# Fitting a helical minibinder to a DUF2493 protein

An exposed patch that mixes oily and charged side chains poses a chemical problem: a binder must cover the nonpolar groups without stranding the polar ones away from water. The target here, a DUF2493 domain-containing protein from Alicyclobacillus, offered such a patch, spread over helices and loops. All structures and binding effects below were computed, and would need experiments to confirm them.

Target sequence: MNIAIVGSRNYPNQDDIFWYINSLPIEDVVVSGGARGVDSYAETFARQRGMTVKVFHADWDKYGKSAGYRRNVDIVNYADKVVAFWDGKSKGTKHTIDIARKCGKPVDIYKPNGGDLHD

Starting binder, 74 residues: QLFIFKPKNKEEWEKFFKILFSLVRSRKSARYLFRILAKEVDELYKNGEISRDEYYLIKRALNKVGKRAVRRLQ

Predicted complex (target, then binder):
């Protein structure tokens, strides 16, 4: 499956992402937006495990302010499932969650301090 | 075969992994042990030595025990 990992730039618990990545079967593809924080941790942990990583970068030079939105649409279109590590405040993470729900893609949301919503 | 007499269910795998994780004394060593065991389980699956159902069962047990061991240690 293509699993999109998204989340807040300042999500505090890196271990949440570590354990989630290591729960996936080795043939799953980790999909990321290339941002700092959750994206960077997911990419690192997936690569350390030897998983395939697919990164969608925002093209700020070409699209300016809309580049982040376009990248988030591309992520959701590629993903079979979206998994968000979300502080409840990040607008970029909320945007990706909203797109995924509109597209009928499954969404799991993890919050800080062990508040797992799907376990 | 490595698993001729292997545990048959998640609970037996958890007992096996709990014994292994009881031998480590630090969070760092527990994370290292987890990565070694996870790699071995992934290789057995990729080599066709365990079924898909066995793979998921073993991984769930390993992740549960490893997560708890890392949280417990310094």
């Amino acid at each position: 499956m293509n699993i999109a990992i998204v989340g807040s730039r300042n999500y505090p618990n890196q271990d949440d992402i570590f354990w989630y990545i290591n729960s996936l079967p080795i043939e799953d593809v980790v999909v990321s937006g290339g941002a700092r924080g959750v994206d960077s941790y997911a990419e690192t942990f997936a690569r350390q495990r030897g998983m395939t990583v697919k990164v969608f970068h925002a093209d700020w030079d070409k699209y300016g302010k809309s580049a982040g939105y376009r990248r988030n649409v591309d992520i959701v279109n590629y993903a079979d499932k979206v998994v968000a590590f979300w502080d409840g405040k990040s607008k970029g993470t909320k945007h990706t969650i909203d797109i995924a729900r509109k597209c009928g893609k499954p969404v799991d949301i993890y919050k800080p301090n062990g508040g797992d919503l799907h376990d | 075969q490595l698993f001729i007499f292997k545990p048959k269910n998640k609970e037996e795998w958890e007992k096996f992994f709990k014994i292994l994780f009881s031998l480590v004394r630090s969070r760092k060593s527990a994370r290292y042990l987890f990565r070694i065991l996870a790699k071995e389980v992934d290789e057995l699956y990729k080599n066709g030595e365990i079924s898909r159902d066995e793979y998921y069962l073993i991984k769930r047990a390993l992740n549960k025990v490893g997560k708890r061991a890392v949280r417990r240690l310094q």

The binder's second and third helices faced the site. They met the target's helical F18, W19 and N22, its loop residues P25 and I26, and the charges of its D15, E27, R49 and D116. Each mutant was made from the best design so far and compared with it. All mutations were in the binder.

## 1. Y56→L

If the binder was given Y56→L, it was predicted to bind far better. Both side chains reached from helix 3 to the target's P25. Compact, nonpolar leucine may have fitted the proline ring more comfortably, although the unchanged contact did not explain so large a gain. L56 was carried forward.

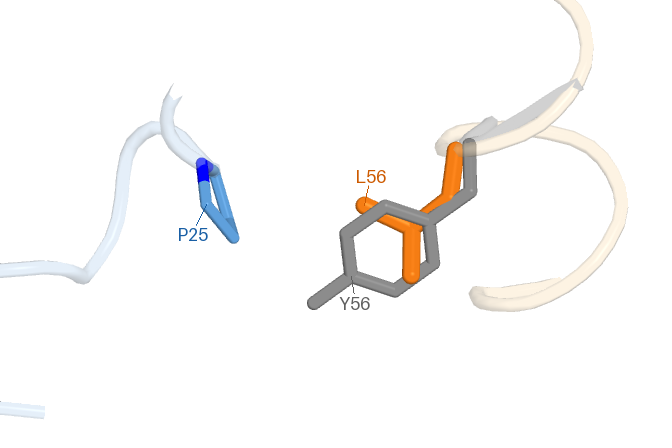
Y56→L beside target P25, with the old side chain gray, the new one orange and target residues blue. The close-ups each come from a single predicted structure, whose polar contacts are dashed; only those that persist from model to model count as bonds in the text.

## 2. F16→V, K46→L, K59→R and N63→Q

In the presence of F16→V, K46→L, K59→R and N63→Q, predicted binding was enhanced. On helix 3, N63 had hydrogen-bonded to the target's N22 backbone. The longer Q63 bonded to the W19 backbone instead and lay against W19 and S23. R59 kept the lysine's bond to the N22 backbone, still near the like charge of target R49.

On helix 2, L46 replaced a charged neighbor of target I26 with a nonpolar one, and the unchanged R31 gained contact with target F18. Position 16, on helix 1, stayed out of the interface. All four mutations were kept, with none individually credited.

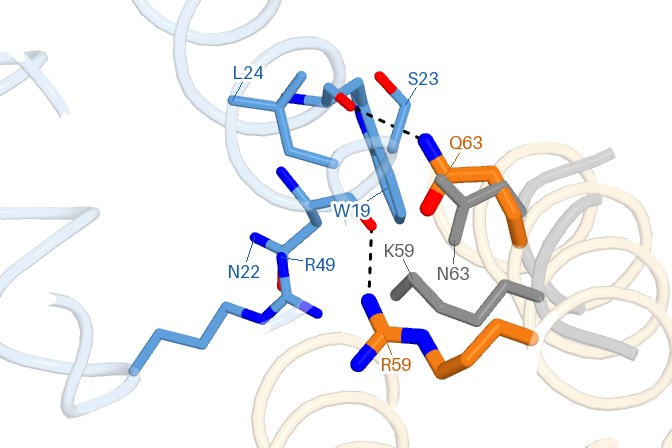
K59→R and N63→Q with target W19, N22, S23, L24 and R49.

## 3. Y45→V

With Y45→V, recognition of the target was expected to deteriorate. The helix 2 tyrosine had rested against target I26 and E27 and hydrogen-bonded to E27. Valine only grazed I26, probably being too short to cover this loop. Y45 stayed.

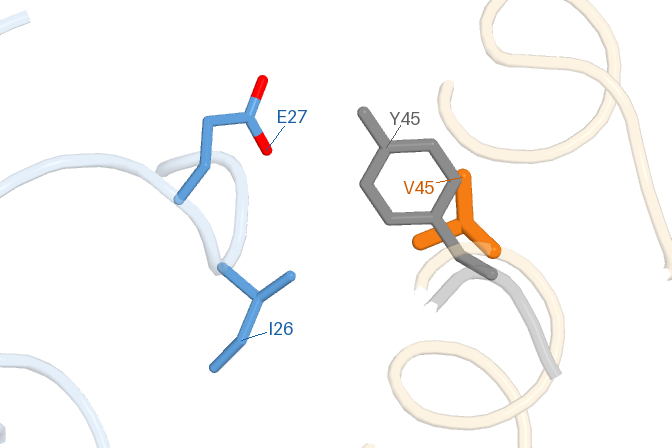
Y45→V beside target I26 and E27.

## 4. Y55→L

What Y55→L did, basically, was sharply reduce predicted binding. This helix 3 tyrosine had covered target P25 and I26 while hydrogen-bonding to the I26 backbone and to R49. Leucine, with no polar group, merely brushed I26, and a new bond from binder R59 to target N22 did not compensate. The substitution that had helped next door was rejected here.

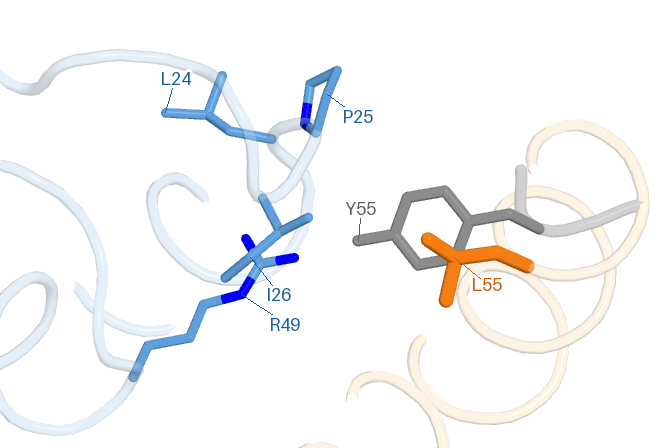
Y55→L with target L24, P25, I26 and R49.

## 5. R27→P and R35→M

Given R27→P and R35→M, both on helix 2, the binder was predicted to bind better. Methionine took over the arginine's contact with target F18, plausibly suiting the aromatic ring with its flexible, uncharged chain. Position 27 made no lasting contact before or after. Elsewhere, binder R71 gained a salt bridge to target D116. Both mutations were carried forward, their separate contributions unknown.

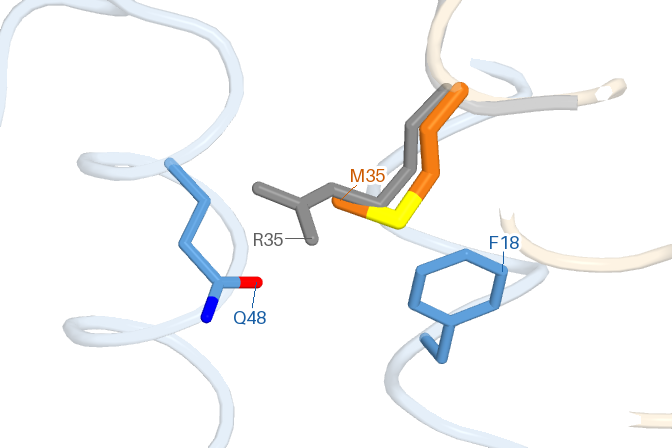
R35→M beside target F18 and Q48.

## 6. F34→Q, R52→H, Q63→H and R71→Y

In the presence of F34→Q, R52→H, Q63→H and R71→Y, predicted binding was greatly diminished. No reliable placement emerged, so the new contacts could not be read. F34, on helix 2, had nestled against target F18, W19 and N22, a largely aromatic surface that polar glutamine might suit poorly. However, the residues bonding to target E27, W19 and D116 were replaced too. The mutant was discarded.

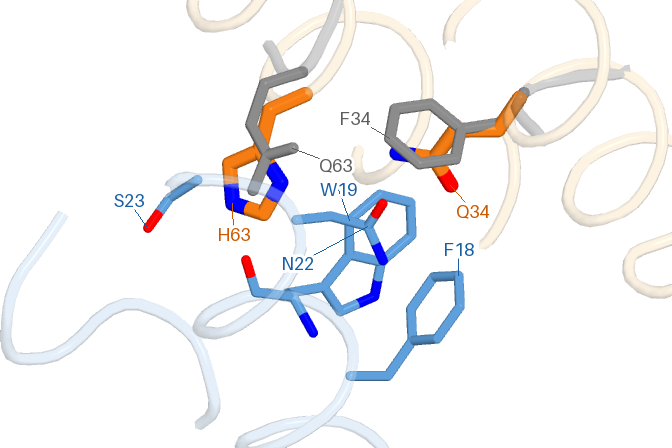
Q63→H and F34→Q, laid onto the earlier design's pose, with target F18, W19, N22 and S23.

## 7. L46→Y and Q63→M

With L46→Y and Q63→M, recognition was expected to deteriorate severely. Y46 still met target I26. M63 lay against target W19, N22 and S23 but could not replace the glutamine's backbone hydrogen bond, and binder R71 lost its salt bridge. The missing hydrogen bond or the bulkier residue at 46 could have been responsible. Neither mutation was kept.

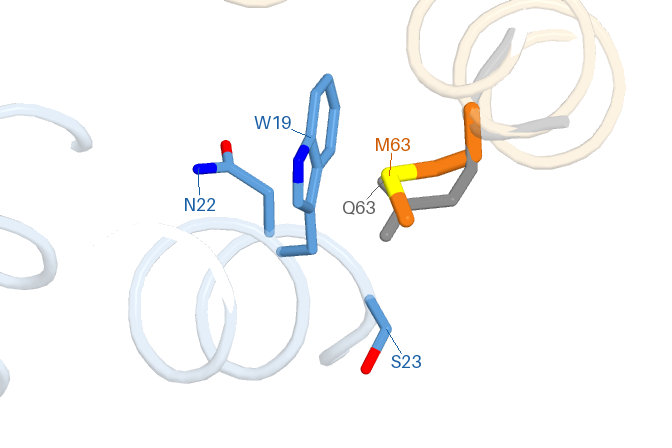
Q63→M beside target W19, N22 and S23.

## 8. D42→M and R71→D

What D42→M and R71→D did was cut predicted binding steeply, leaving no trustworthy model of the complex. D42, on helix 2, had touched target I26 and paired with R49, a salt bridge that methionine cannot make. Aspartate at 71 could also have repelled target D116. Both were dropped.

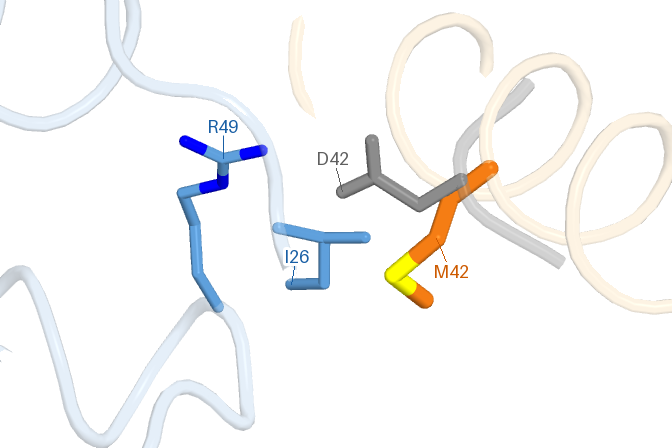
D42→M, laid onto the earlier design's pose, with target I26 and R49.

## 9. F34→M and Y55→F

If the binder received F34→M and Y55→F, it was predicted to bind far worse. M34 still reached target F18, W19 and N22, though without a flat ring. F55 touched I26 but lost P25 and, lacking the hydroxyl, the tyrosine's hydrogen bonds. Binder R31 also left target F18, and R71 left D116. Either mutation could have mattered, and neither was kept.

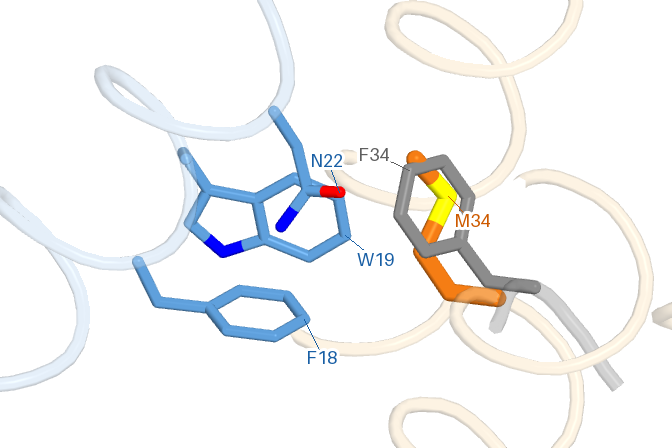
F34→M with target F18, W19 and N22.

## 10. R31→K, L46→A, R52→M and Y55→Q

In the presence of R31→K, L46→A, R52→M and Y55→Q, modelled binding was much diminished. K31 preserved the salt bridge to target D15 and the contact with F18. But A46 fell short of target I26, M52 only skimmed its position's former charge partner E27, and Q55 hardly reached I26 or R49. Binder D42 and L56 also lost their loop contacts, suggesting a general loosening there. The mutant was set aside.

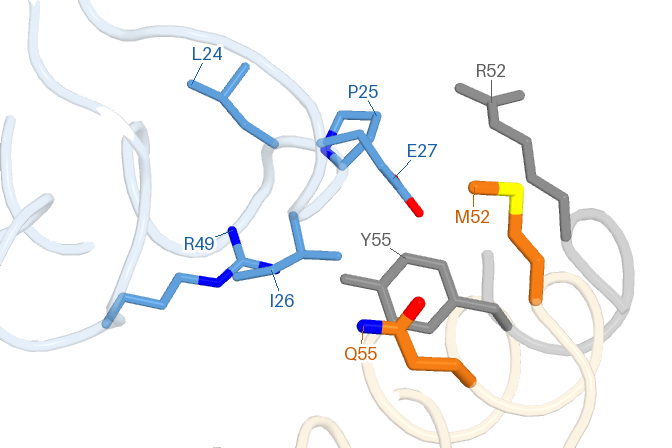
Y55→Q and R52→M with target L24, P25, I26, E27 and R49.

## 11. K67→L

With K67→L, recognition was expected to deteriorate drastically, and the binder could not be placed with confidence. The helix 3 lysine had lain along target W19 and formed a salt bridge with D116. Its hydrocarbon stem and charged tip probably served both neighbors, whereas leucine offered only hydrocarbon. K67 stayed.

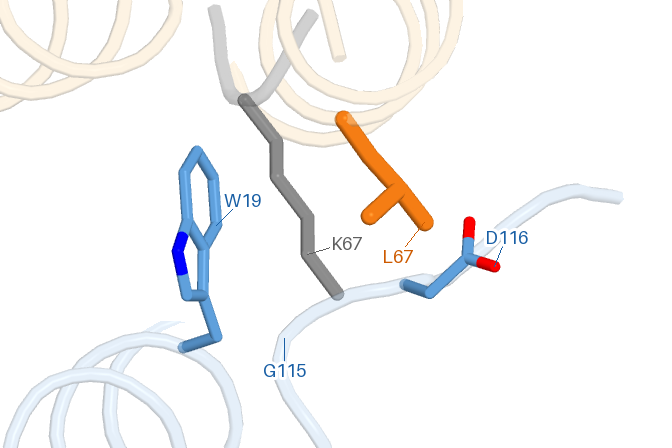
K67→L with target W19, G115 and D116.

## 12. R31→G and Y55→N

What R31→G and Y55→N did was reduce predicted binding. Glycine gave up target D15 and F18, short asparagine lost the tyrosine's hold on the loop and R49, and binder L46 left I26. Meanwhile, binder R52 settled against target P25 and E27, and Q63 bonded to the S23 backbone. These gains may have made the loss milder than with Y55→L alone. Both mutations were rejected.

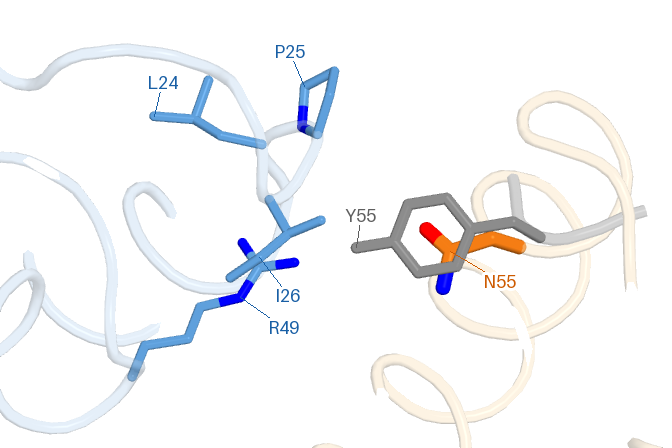
Y55→N with target L24, P25, I26 and R49.

## 13. R52→L

Given R52→L, the binder was predicted to bind worse. The helix 3 arginine had paired with target E27, while leucine found no lasting partner. Binder M35 gained contact with target Q48, and R71 lost its bridge. A long, positive side chain seemed better suited to the loop's glutamate, and R52 was retained.

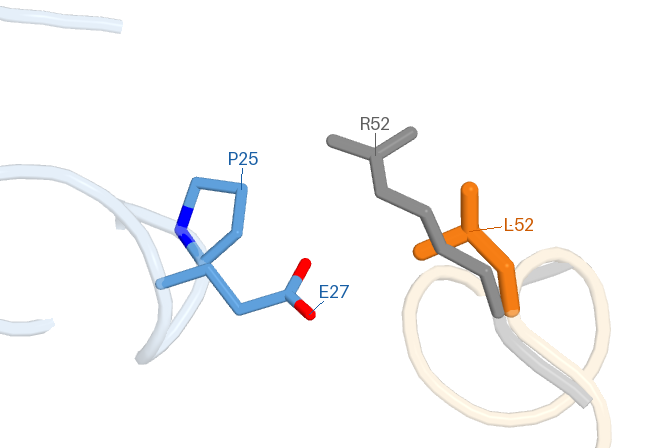
R52→L beside target P25 and E27.

## 14. L46→F, R52→Q, Y55→L and R71→M

In the presence of L46→F, R52→Q, Y55→L and R71→M, computed binding fell greatly. F46 still touched target I26, but Q52 only brushed E27, and L55 and M71 disengaged. Binder D42 and Y45 slipped off I26 and R31 off F18, although Q63 gained a bond to the target's S23 backbone. Y55→L alone had been very costly, so the others could not be judged. None was kept.

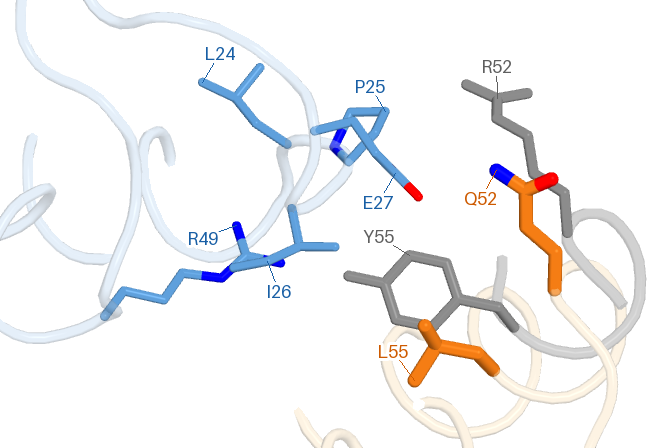
Y55→L and R52→Q with target L24, P25, I26, E27 and R49.

## 15. R31→M, R52→Y, Q63→A and R71→I

With R31→M, R52→Y, Q63→A and R71→I, recognition was expected to deteriorate sharply. M31 lay against target F18 and W19, and Y52 against P25 and E27, but the salt bridges to D15 and E27 were gone. A63 scarcely reached W19, I71 lost D116, and binder M35 and Y55 left F18 and I26, respectively. The new packing apparently could not repay these losses, and the mutant was dropped.

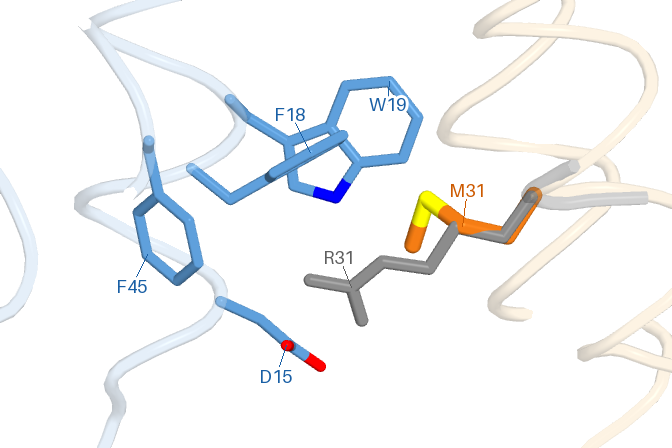
R31→M with target D15, F18, W19 and F45.

## 16. Y55→F, L56→F, Q63→A and R71→E

What Y55→F, L56→F, Q63→A and R71→E did was greatly reduce predicted binding. F55 kept only target I26, and F56 returned an aromatic ring to P25. A63 lost the bond to the target's W19 backbone, and E71 no longer engaged D116. Stripping polar links along helix 3 was a plausible cause. None of these mutations was adopted.

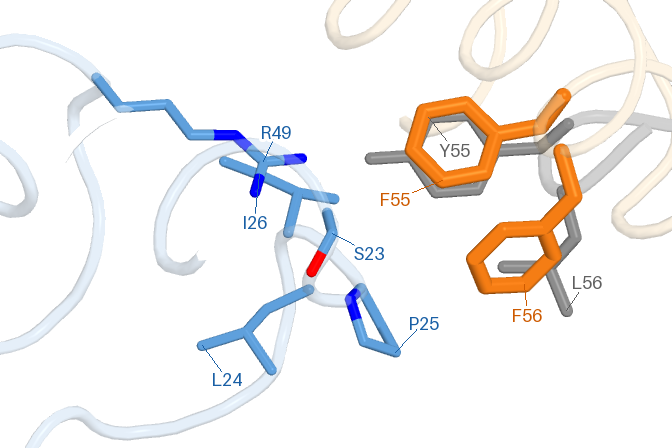
Y55→F and L56→F with target S23, L24, P25, I26 and R49.

## 17. D42→E

If the binder was given D42→E, it was predicted to bind worse. Glutamate kept both the contact with target I26 and the salt bridge to R49. Yet binder R31, L46 and R71 lost contact with F18, I26 and D116, respectively. The extra methylene may have nudged the binder out of position, so D42 stayed.

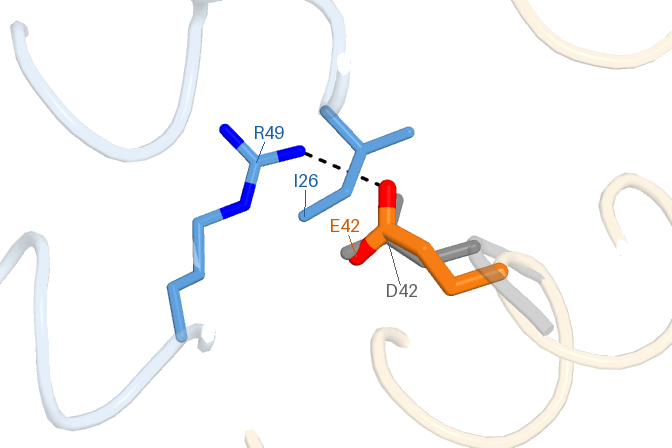
D42→E beside target I26 and R49.

## 18. R71→S

In the presence of R71→S, predicted binding was essentially unaffected. Serine, near the end of helix 3, gave up the salt bridge to target D116, while binder M35 gained contact with Q48. That bridge thus seemed dispensable, perhaps because K67 already served D116, and its loss probably explained little in earlier mutants. With no gain, R71 was retained.

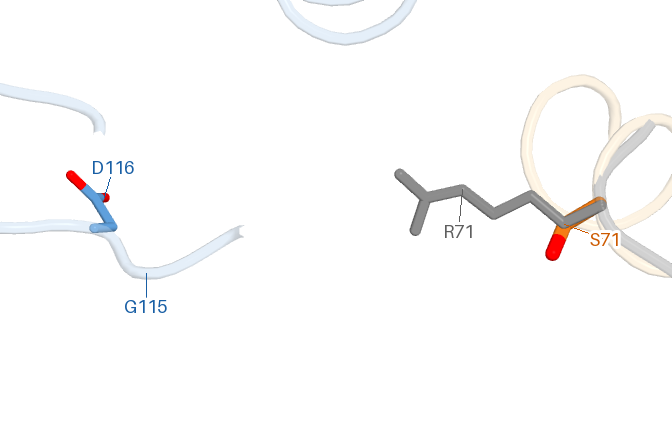
R71→S beside target G115 and D116.

## 19. F34→L and L46→F

With F34→L and L46→F, recognition was expected to deteriorate severely. L34 still met target F18, W19 and N22, but F46 made no lasting contact with I26, and binder R71 lost its bridge. Leucine may have matched the aromatic patch less well than a ring, though the two mutations could not be separated. Both were rejected.

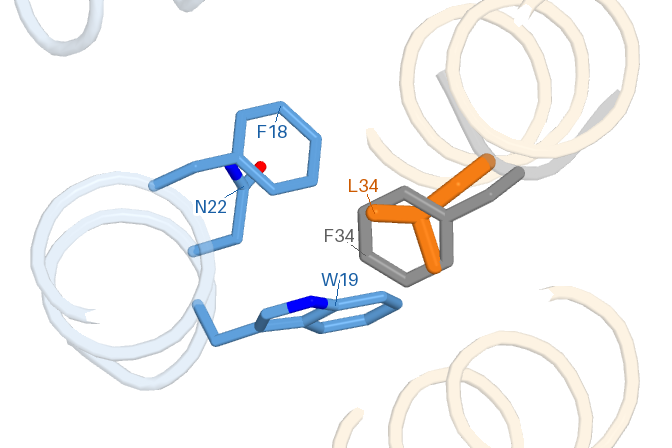
F34→L with target F18, W19 and N22.

## What this target wants from a binder

The best design overall was mutant 5, carrying F16→V, R27→P, R35→M, K46→L, Y56→L, K59→R and N63→Q. It had a confidently modelled interface and was predicted to bind far better than the start.

Final binder: QLFIFKPKNKEEWEKVFKILFSLVRSPKSARYLFMILAKEVDELYLNGEISRDEYLLIRRALQKVGKRAVRRLQ

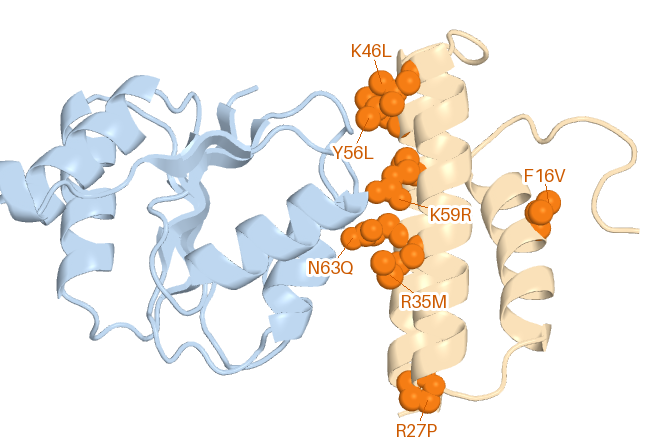
The whole final complex, with the target pale blue, the binder pale orange and side chains that differ from the start as orange spheres.

At the target's P25–E27 loop and nearby R49, the predictions favored tyrosine at binder position 55 for both packing and hydrogen bonds, leucine at 56, and tyrosine at 45. They also favored arginine at 52 opposite E27 and aspartate, rather than the longer glutamate, at 42 opposite R49. Beside target W19 and D116, they favored lysine at 67.

Other preferences rested on combined mutations and were less certain. These were F34 and M35 against the target's aromatic patch, a positive residue at 31 for target D15, leucine at 46 beside I26, and R59 and Q63 bonding to the target's backbone. Position 71 tolerated serine.

The predictions argued against shortening the tyrosines at 45 and 55, and against putting purely nonpolar residues where a side chain both packed and made a polar bond. They favored nonpolar groups that fitted closely, with the surrounding hydrogen bonds and charge pairs left intact.